# Design review: a minibinder against UPF0102 protein Plabr_0158

The target is UPF0102 protein Plabr_0158, from Planctomycetota.

Target sequence: MAPRWLRWPFGLLRPESSTGARGEKHAARYLRRLGLKIIGRNVHNRFGELDIVACDRDSIIFVEVRTRSSTRRGTPAETIGPAKQRTLSRAALSYLKSHGLLDRPARFDVITIVWDESGQPADFKHIENAFSPGE

Starting binder sequence: MRDAQEAVRRVVQAIVGDESSATLRRLIAEAKAASRAAERELPPEEREAFRDYMDDRFEDVEANVDQ

Structure prediction before any mutation:
């Protein structure tokens, strides 16, 4: 039988980092303002971690959140490479199966956040439909 | 822990299914009760992390109740 902690109601594991937690909470608030319903955050399963799980009337939307401080060069990557896409897709499909949602259309979005020196968002982008699980 | 997993599954399905606020409140209350029971069965060192994780998740789903 699998260890009990692998089967926490929303998936297990580590406490989120303070930096990741800030970005994910900001993204979740933004998604709610768009009218999306947040049904999961920091969902851990045996295949990986899903940052935010949201839904609209028809679809399940998995949101990957990427952050960077403005004191570093460059912007957060807006695209997700093939290996990461496979990992996220396996995690997403496992989530859909465990919640009885396999019959719903699903997609991945990306949110990128750049924090200024005061800790406020200096730049914010939402890339809809970056890829779909199972493609 | 299975009771908490199933109770959370019902909450998620009810949100996706656009169930009434009354239904959501009832299911969330049931999931919270199951979560507290599950917490008591965890090793002491895991309890705070589990409670914090579940409290944050319940805040997220409770925001959906009056939409």

All structures and binding effects described here are computed rather than measured.

## Helices 1 and 3 along the target's N-terminal segment

Trial 1 makes A4->S in binder helix 1, where the alanine rests against target P9. Taken alone, this variant may well bind as tightly as its parent, the starting design, according to the prediction. The serine holds no lasting contact, which suggests that the small patch against P9 contributes little. The substitution is not kept.

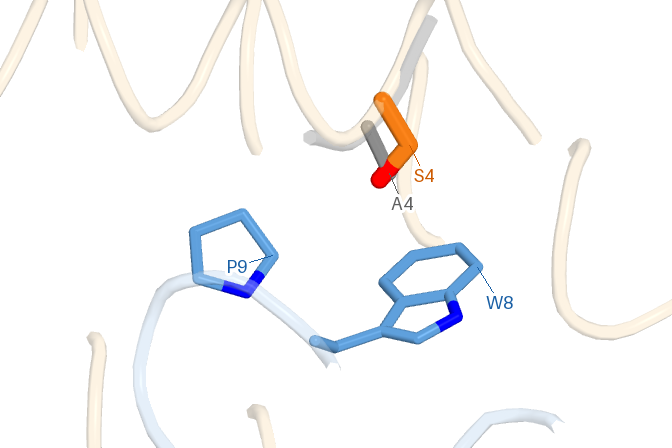
Binder A4->S near target W8 and P9, with the old side chain gray, the new one orange and target residues blue. Dashes in these pictures mark polar contacts in a single prediction; the text follows the consensus of the predictions, so the two can differ.

Trial 2 makes E46->Q in helix 3, where the glutamate only grazes target W5 and W8. Owing to this substitution, the complex is predicted to strengthen. The glutamine settles against target W5, plausibly because a neutral amide is easier than a carboxylate to shield from water beside an aromatic ring. This variant becomes the parent.

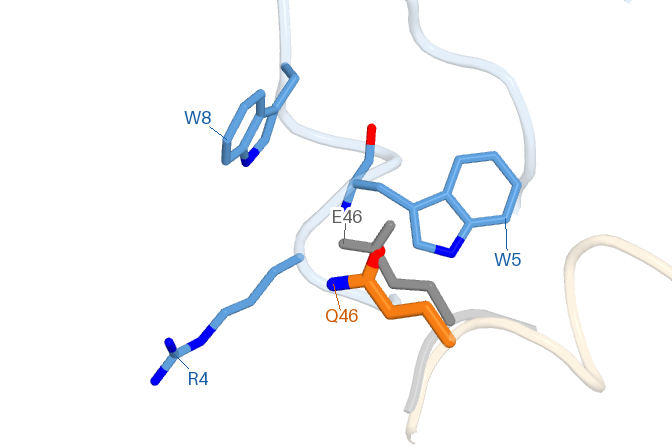
Binder E46->Q with target R4, W5 and W8.

Trial 3 combines Q46->E + Y53->L + N64->I. In the parent, binder Q46 touches target W5, binder Y53 meets target L13 and hydrogen-bonds to the N42 backbone, and binder N64 meets target K37 and hydrogen-bonds to the I38 backbone. Computed against the parent, the outcome is strongly negative for binding. The glutamate loses hold of W5, the leucine only brushes L13, and the isoleucine retains just the K37 contact. Neither aliphatic side chain can replace the lost hydrogen bonds, a likely cost, although the loss cannot be assigned to any one substitution. All three are dropped.

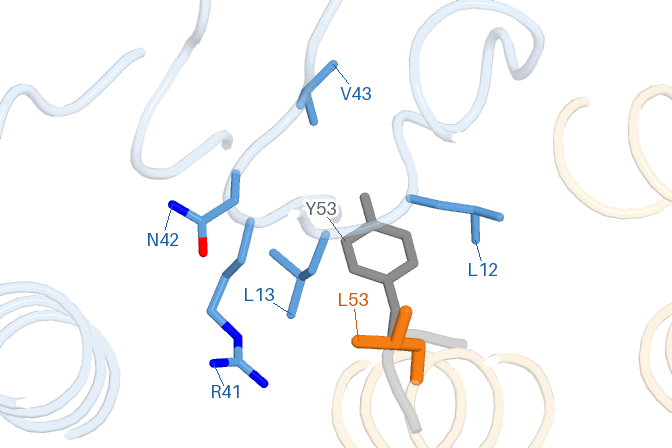
Binder Y53->L with target L12, L13, R41, N42 and V43.

Trial 4 makes Y53->Q alone, replacing the tyrosine that spans target L13 and N42. Relative to the parent, this makes the design a poorer predicted binder. The glutamine merely skims target W8, L12, L13 and R14, and the backbone hydrogen bond is gone. Polarity alone seems insufficient: tyrosine probably works by pairing a broad ring with a hydroxyl held at the necessary distance. Binder Y53 stays.

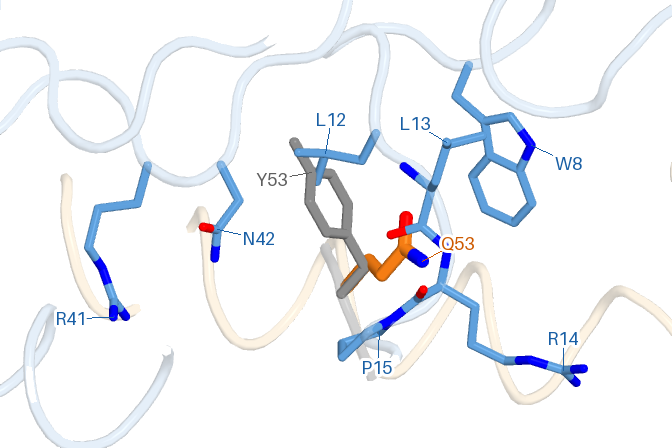
Binder Y53->Q among target residues including W8, L13, R41 and N42.

## Contacts with target H99 and W5

Trial 5 makes R9->S in helix 1, where the arginine lies against target H99 and hydrogen-bonds to the S98 backbone. In a word, the predicted effect is neutral. The serine forms its own hydrogen bond to H99, which may compensate for the contacts of the longer side chain. The parent retains R9.

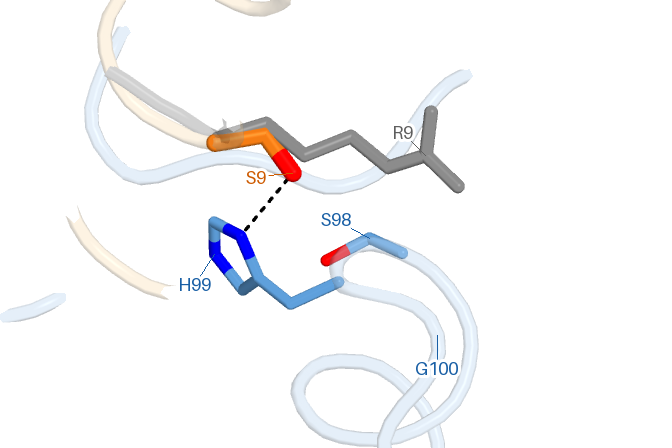
Binder R9->S beside target S98, H99 and G100.

Trial 6 makes F50->H in helix 3, where the phenylalanine leans on target W5. With this substitution, the modelled interaction is undisturbed. The histidine finds no stable partner, so this aromatic contact appears dispensable. The parent is unchanged.

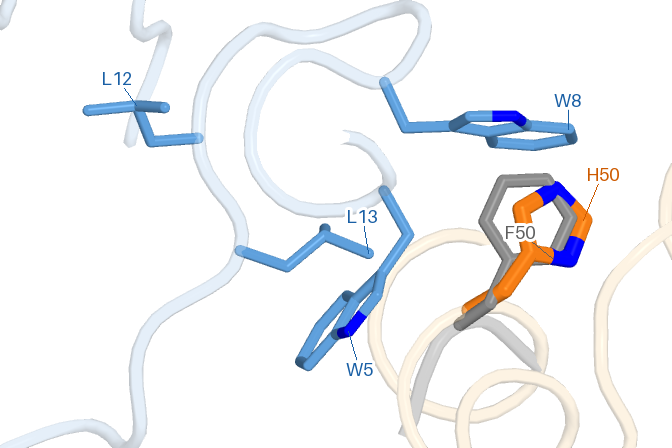
Binder F50->H with target W5, W8, L12 and L13.

## The target strand around I39

Trial 7 combines I15->T + A49->S + V61->W. Binder I15 sits against target K37 and I39, binder A49 has no regular contact, and binder V61 just reaches target I38 and I39. Taken as a whole, the variant is predicted to bind more tightly than the parent.

The threonine preserves both of the isoleucine's contacts, and the serine remains unengaged. The tryptophan hydrogen-bonds to the backbone of target I39, while binder Y53 gains contact with target W8 and a hydrogen bond to the R41 backbone. An indole NH reaching the strand is an attractive explanation, but no variant separates the three substitutions. All are carried into the new parent.

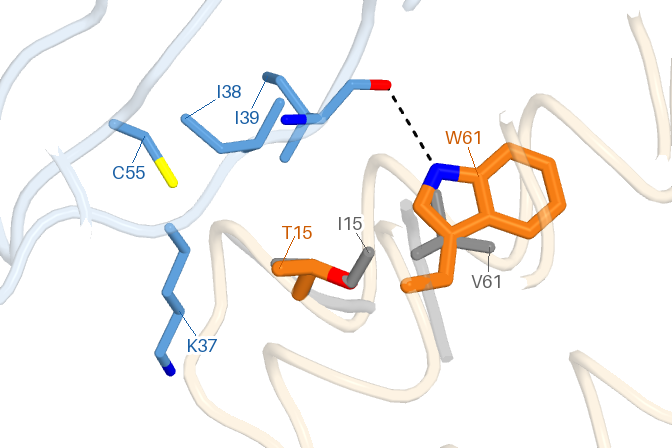
Binder I15->T + V61->W around target K37, I38, I39 and C55.

Trial 8 makes V12->W in helix 1, where the valine nestles against target I39 and H99. Owing to this substitution, the modelled complex weakens greatly. The tryptophan keeps both partners, adds target F10 and L101, and hydrogen-bonds to target Y95 and the I39 backbone. However, the binder shifts on the target: its R9 and Q13 lose contacts with target H99, and its V16 leaves target C55. The likely lesson is that an oversized side chain can gain contacts while prying its neighbours away from theirs. Binder V12 stays.

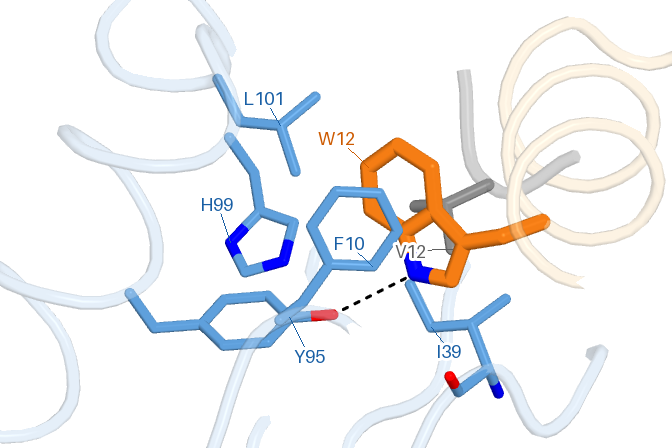
Binder V12->W among target F10, I39, Y95, H99 and L101.

## Helix 2 and the flank of helix 3

Trial 9 combines T23->E + L24->V in helix 2 with D56->E in helix 3. None of the original residues holds a contact with the target in this parent. The computed comparison comes out flat for binding. The replacements are equally unengaged, which probably explains the result, though binder Y53 trades target W8 for F10. None is kept.

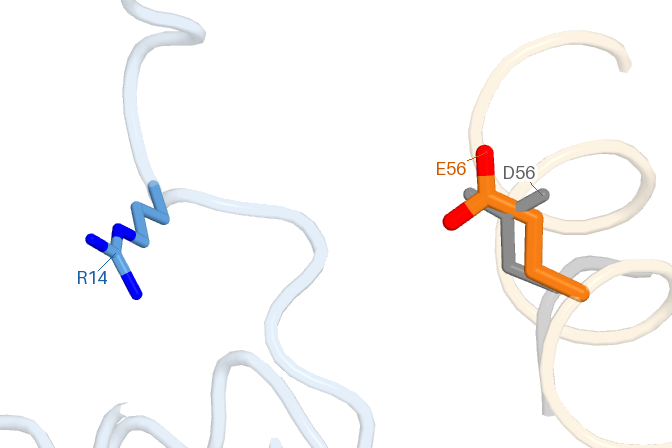
Binder D56->E near target R14.

Trial 10 combines E45->G + R47->Q + F50->H. Of these binder residues only F50 has a consistent partner, now target W8. Relative to the parent, the variant is expected to be an equivalent binder. The histidine lightly brushes target W8 and L12, and the other two positions still make no lasting contact. Even glycine, which often destabilizes helices, seems tolerated in this combination. The parent stands.

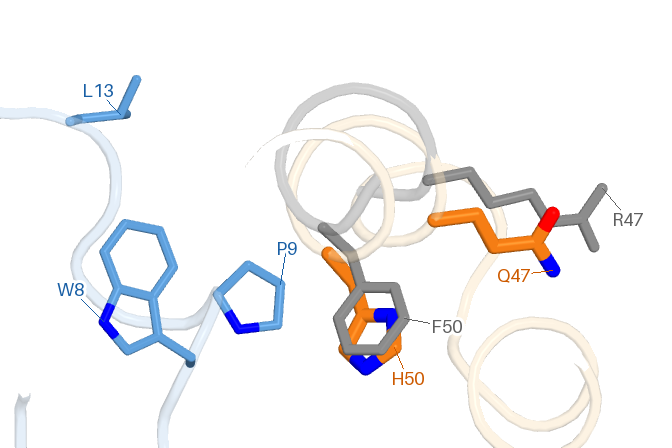
Binder F50->H + R47->Q with target W8, P9 and L13.

Trial 11 makes F50->H alone, changing the ring that lies against target W8. Summed up in a word, the prediction is neutral. The histidine has no persistent contact, and binder Y53 also lets go of W8. As in the earlier parent, this suggests that little depends on a phenylalanine here. The substitution is set aside.

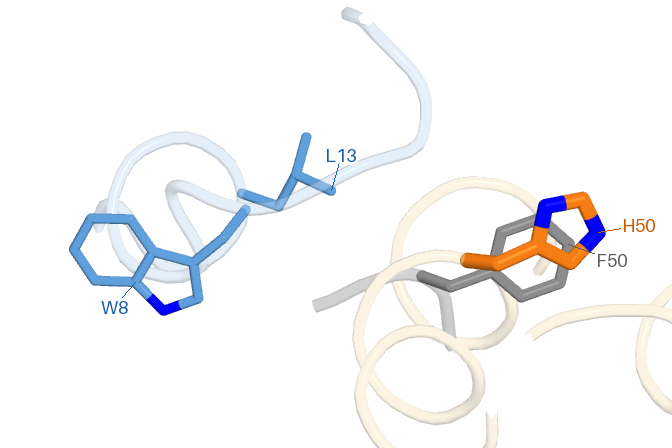
Binder F50->H beside target W8 and L13.

## Helix 3 and the target's arginines

Trial 12 makes R57->Q, replacing a binder arginine that presses against target R41 and brings two positive charges close together. With this substitution, the predicted interaction is undisturbed. The glutamine removes the like-charge pairing and hydrogen-bonds to the R41 backbone. Both changes look favorable, so the contacts do not explain the lack of a gain. The parent keeps its arginine.

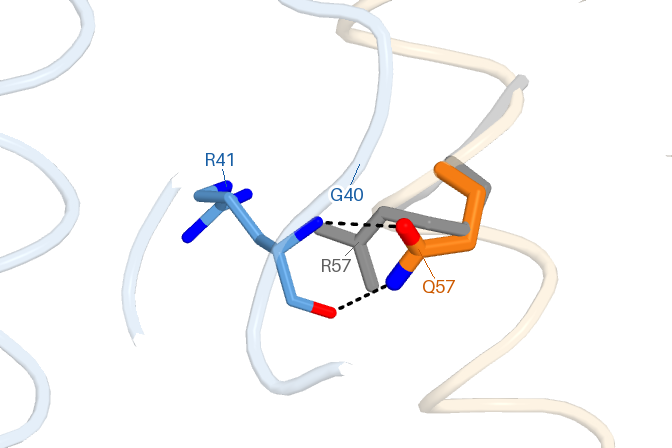
Binder R57->Q with target G40 and R41.

Trial 13 makes A63->E, where the alanine touches target R32. Taken alone, this variant may well bind as tightly as the parent, judging by the model. The glutamate keeps that contact and adds a salt bridge to R32. Competition from water may leave such an ion pair with little net benefit. It is not carried forward.

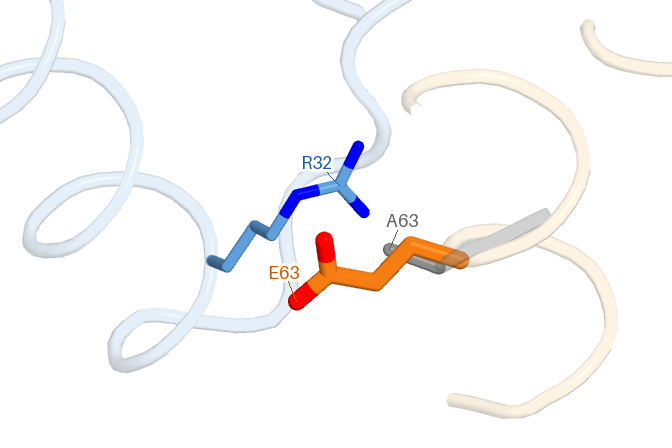
Binder A63->E beside target R32.

Trial 14 makes D56->E alone, at a position with no firm target partner in the parent. After this substitution, the complex is predicted to hold together as before. The longer acid still finds no partner, the likely reason that little changes, although binder Q67 picks up a hydrogen bond to target R32. Binder D56 stays.

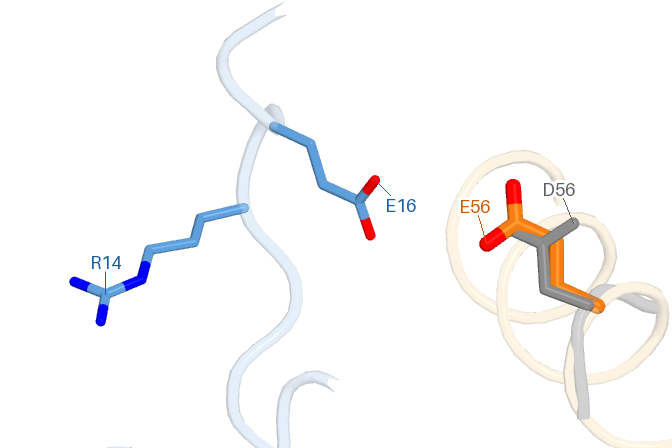
Binder D56->E near target R14 and E16.

## The two ends of helix 1

Trial 15 makes T15->G, removing the side chain that rests on target K37 and I39. Computed against the parent, the outcome is negative for binding. The glycine backbone hydrogen-bonds to K37, but the packing against both residues disappears. Isoleucine and threonine each cover this spot, so the position probably needs some side-chain bulk, and glycine may also loosen the helix. Binder T15 is retained.

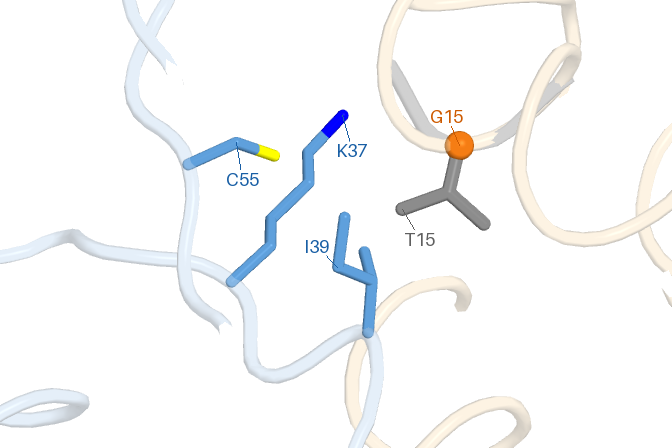
Binder T15->G with target K37, I39 and C55.

Trial 16 makes M1->T just ahead of helix 1, where the methionine contacts target W8. Relative to the parent, this gives an equivalent predicted binder. The threonine makes no lasting contact, suggesting that the tip of the chain adds little. The substitution is not kept.

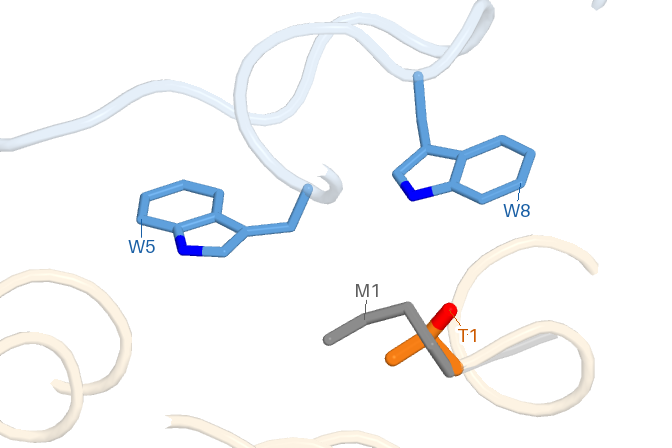
Binder M1->T near target W5 and W8.

## The interface as a whole

The best design overall comes from trial 7 and carries I15->T + E46->Q + A49->S + V61->W. It is predicted to bind far better than the starting design, and its interface is modelled with confidence.

Final binder sequence: MRDAQEAVRRVVQATVGDESSATLRRLIAEAKAASRAAERELPPEQRESFRDYMDDRFEDWEANVDQ

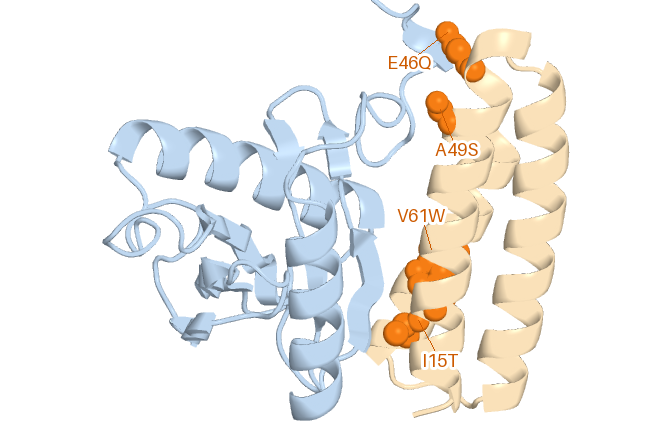
The final complex, with the target pale blue, the binder pale orange and the side chains that differ from the start shown as orange spheres.

The predictions favor a binder that holds the target strand around K37 to R41 with two helices. On helix 1, they favor a compact hydrophobic residue at position 12, against target I39 and H99, and a side chain such as threonine at 15 to cover target K37 and I39. Binder V16 meets target C55, I60, L101 and R104, and binder D18 pairs with target K37, though neither position is varied.

On helix 3, they favor neutral glutamine over glutamate at 46 and side chains that hydrogen-bond to the target backbone: tyrosine at 53, tryptophan at 61 and asparagine at 64. Support for the last two comes only from combined substitutions. Binder D60, also unvaried, supplies an acid that bridges target R32 and R41.

Binder positions 1, 4, 9, 50, 56, 57 and 63 tolerate the substitutions tried, and an added salt bridge or hydrogen bond does not guarantee a predicted gain. The predictions argue against a bulky ring at 12, glycine at 15, a return to glutamate at 46, and giving up the tyrosine at 53.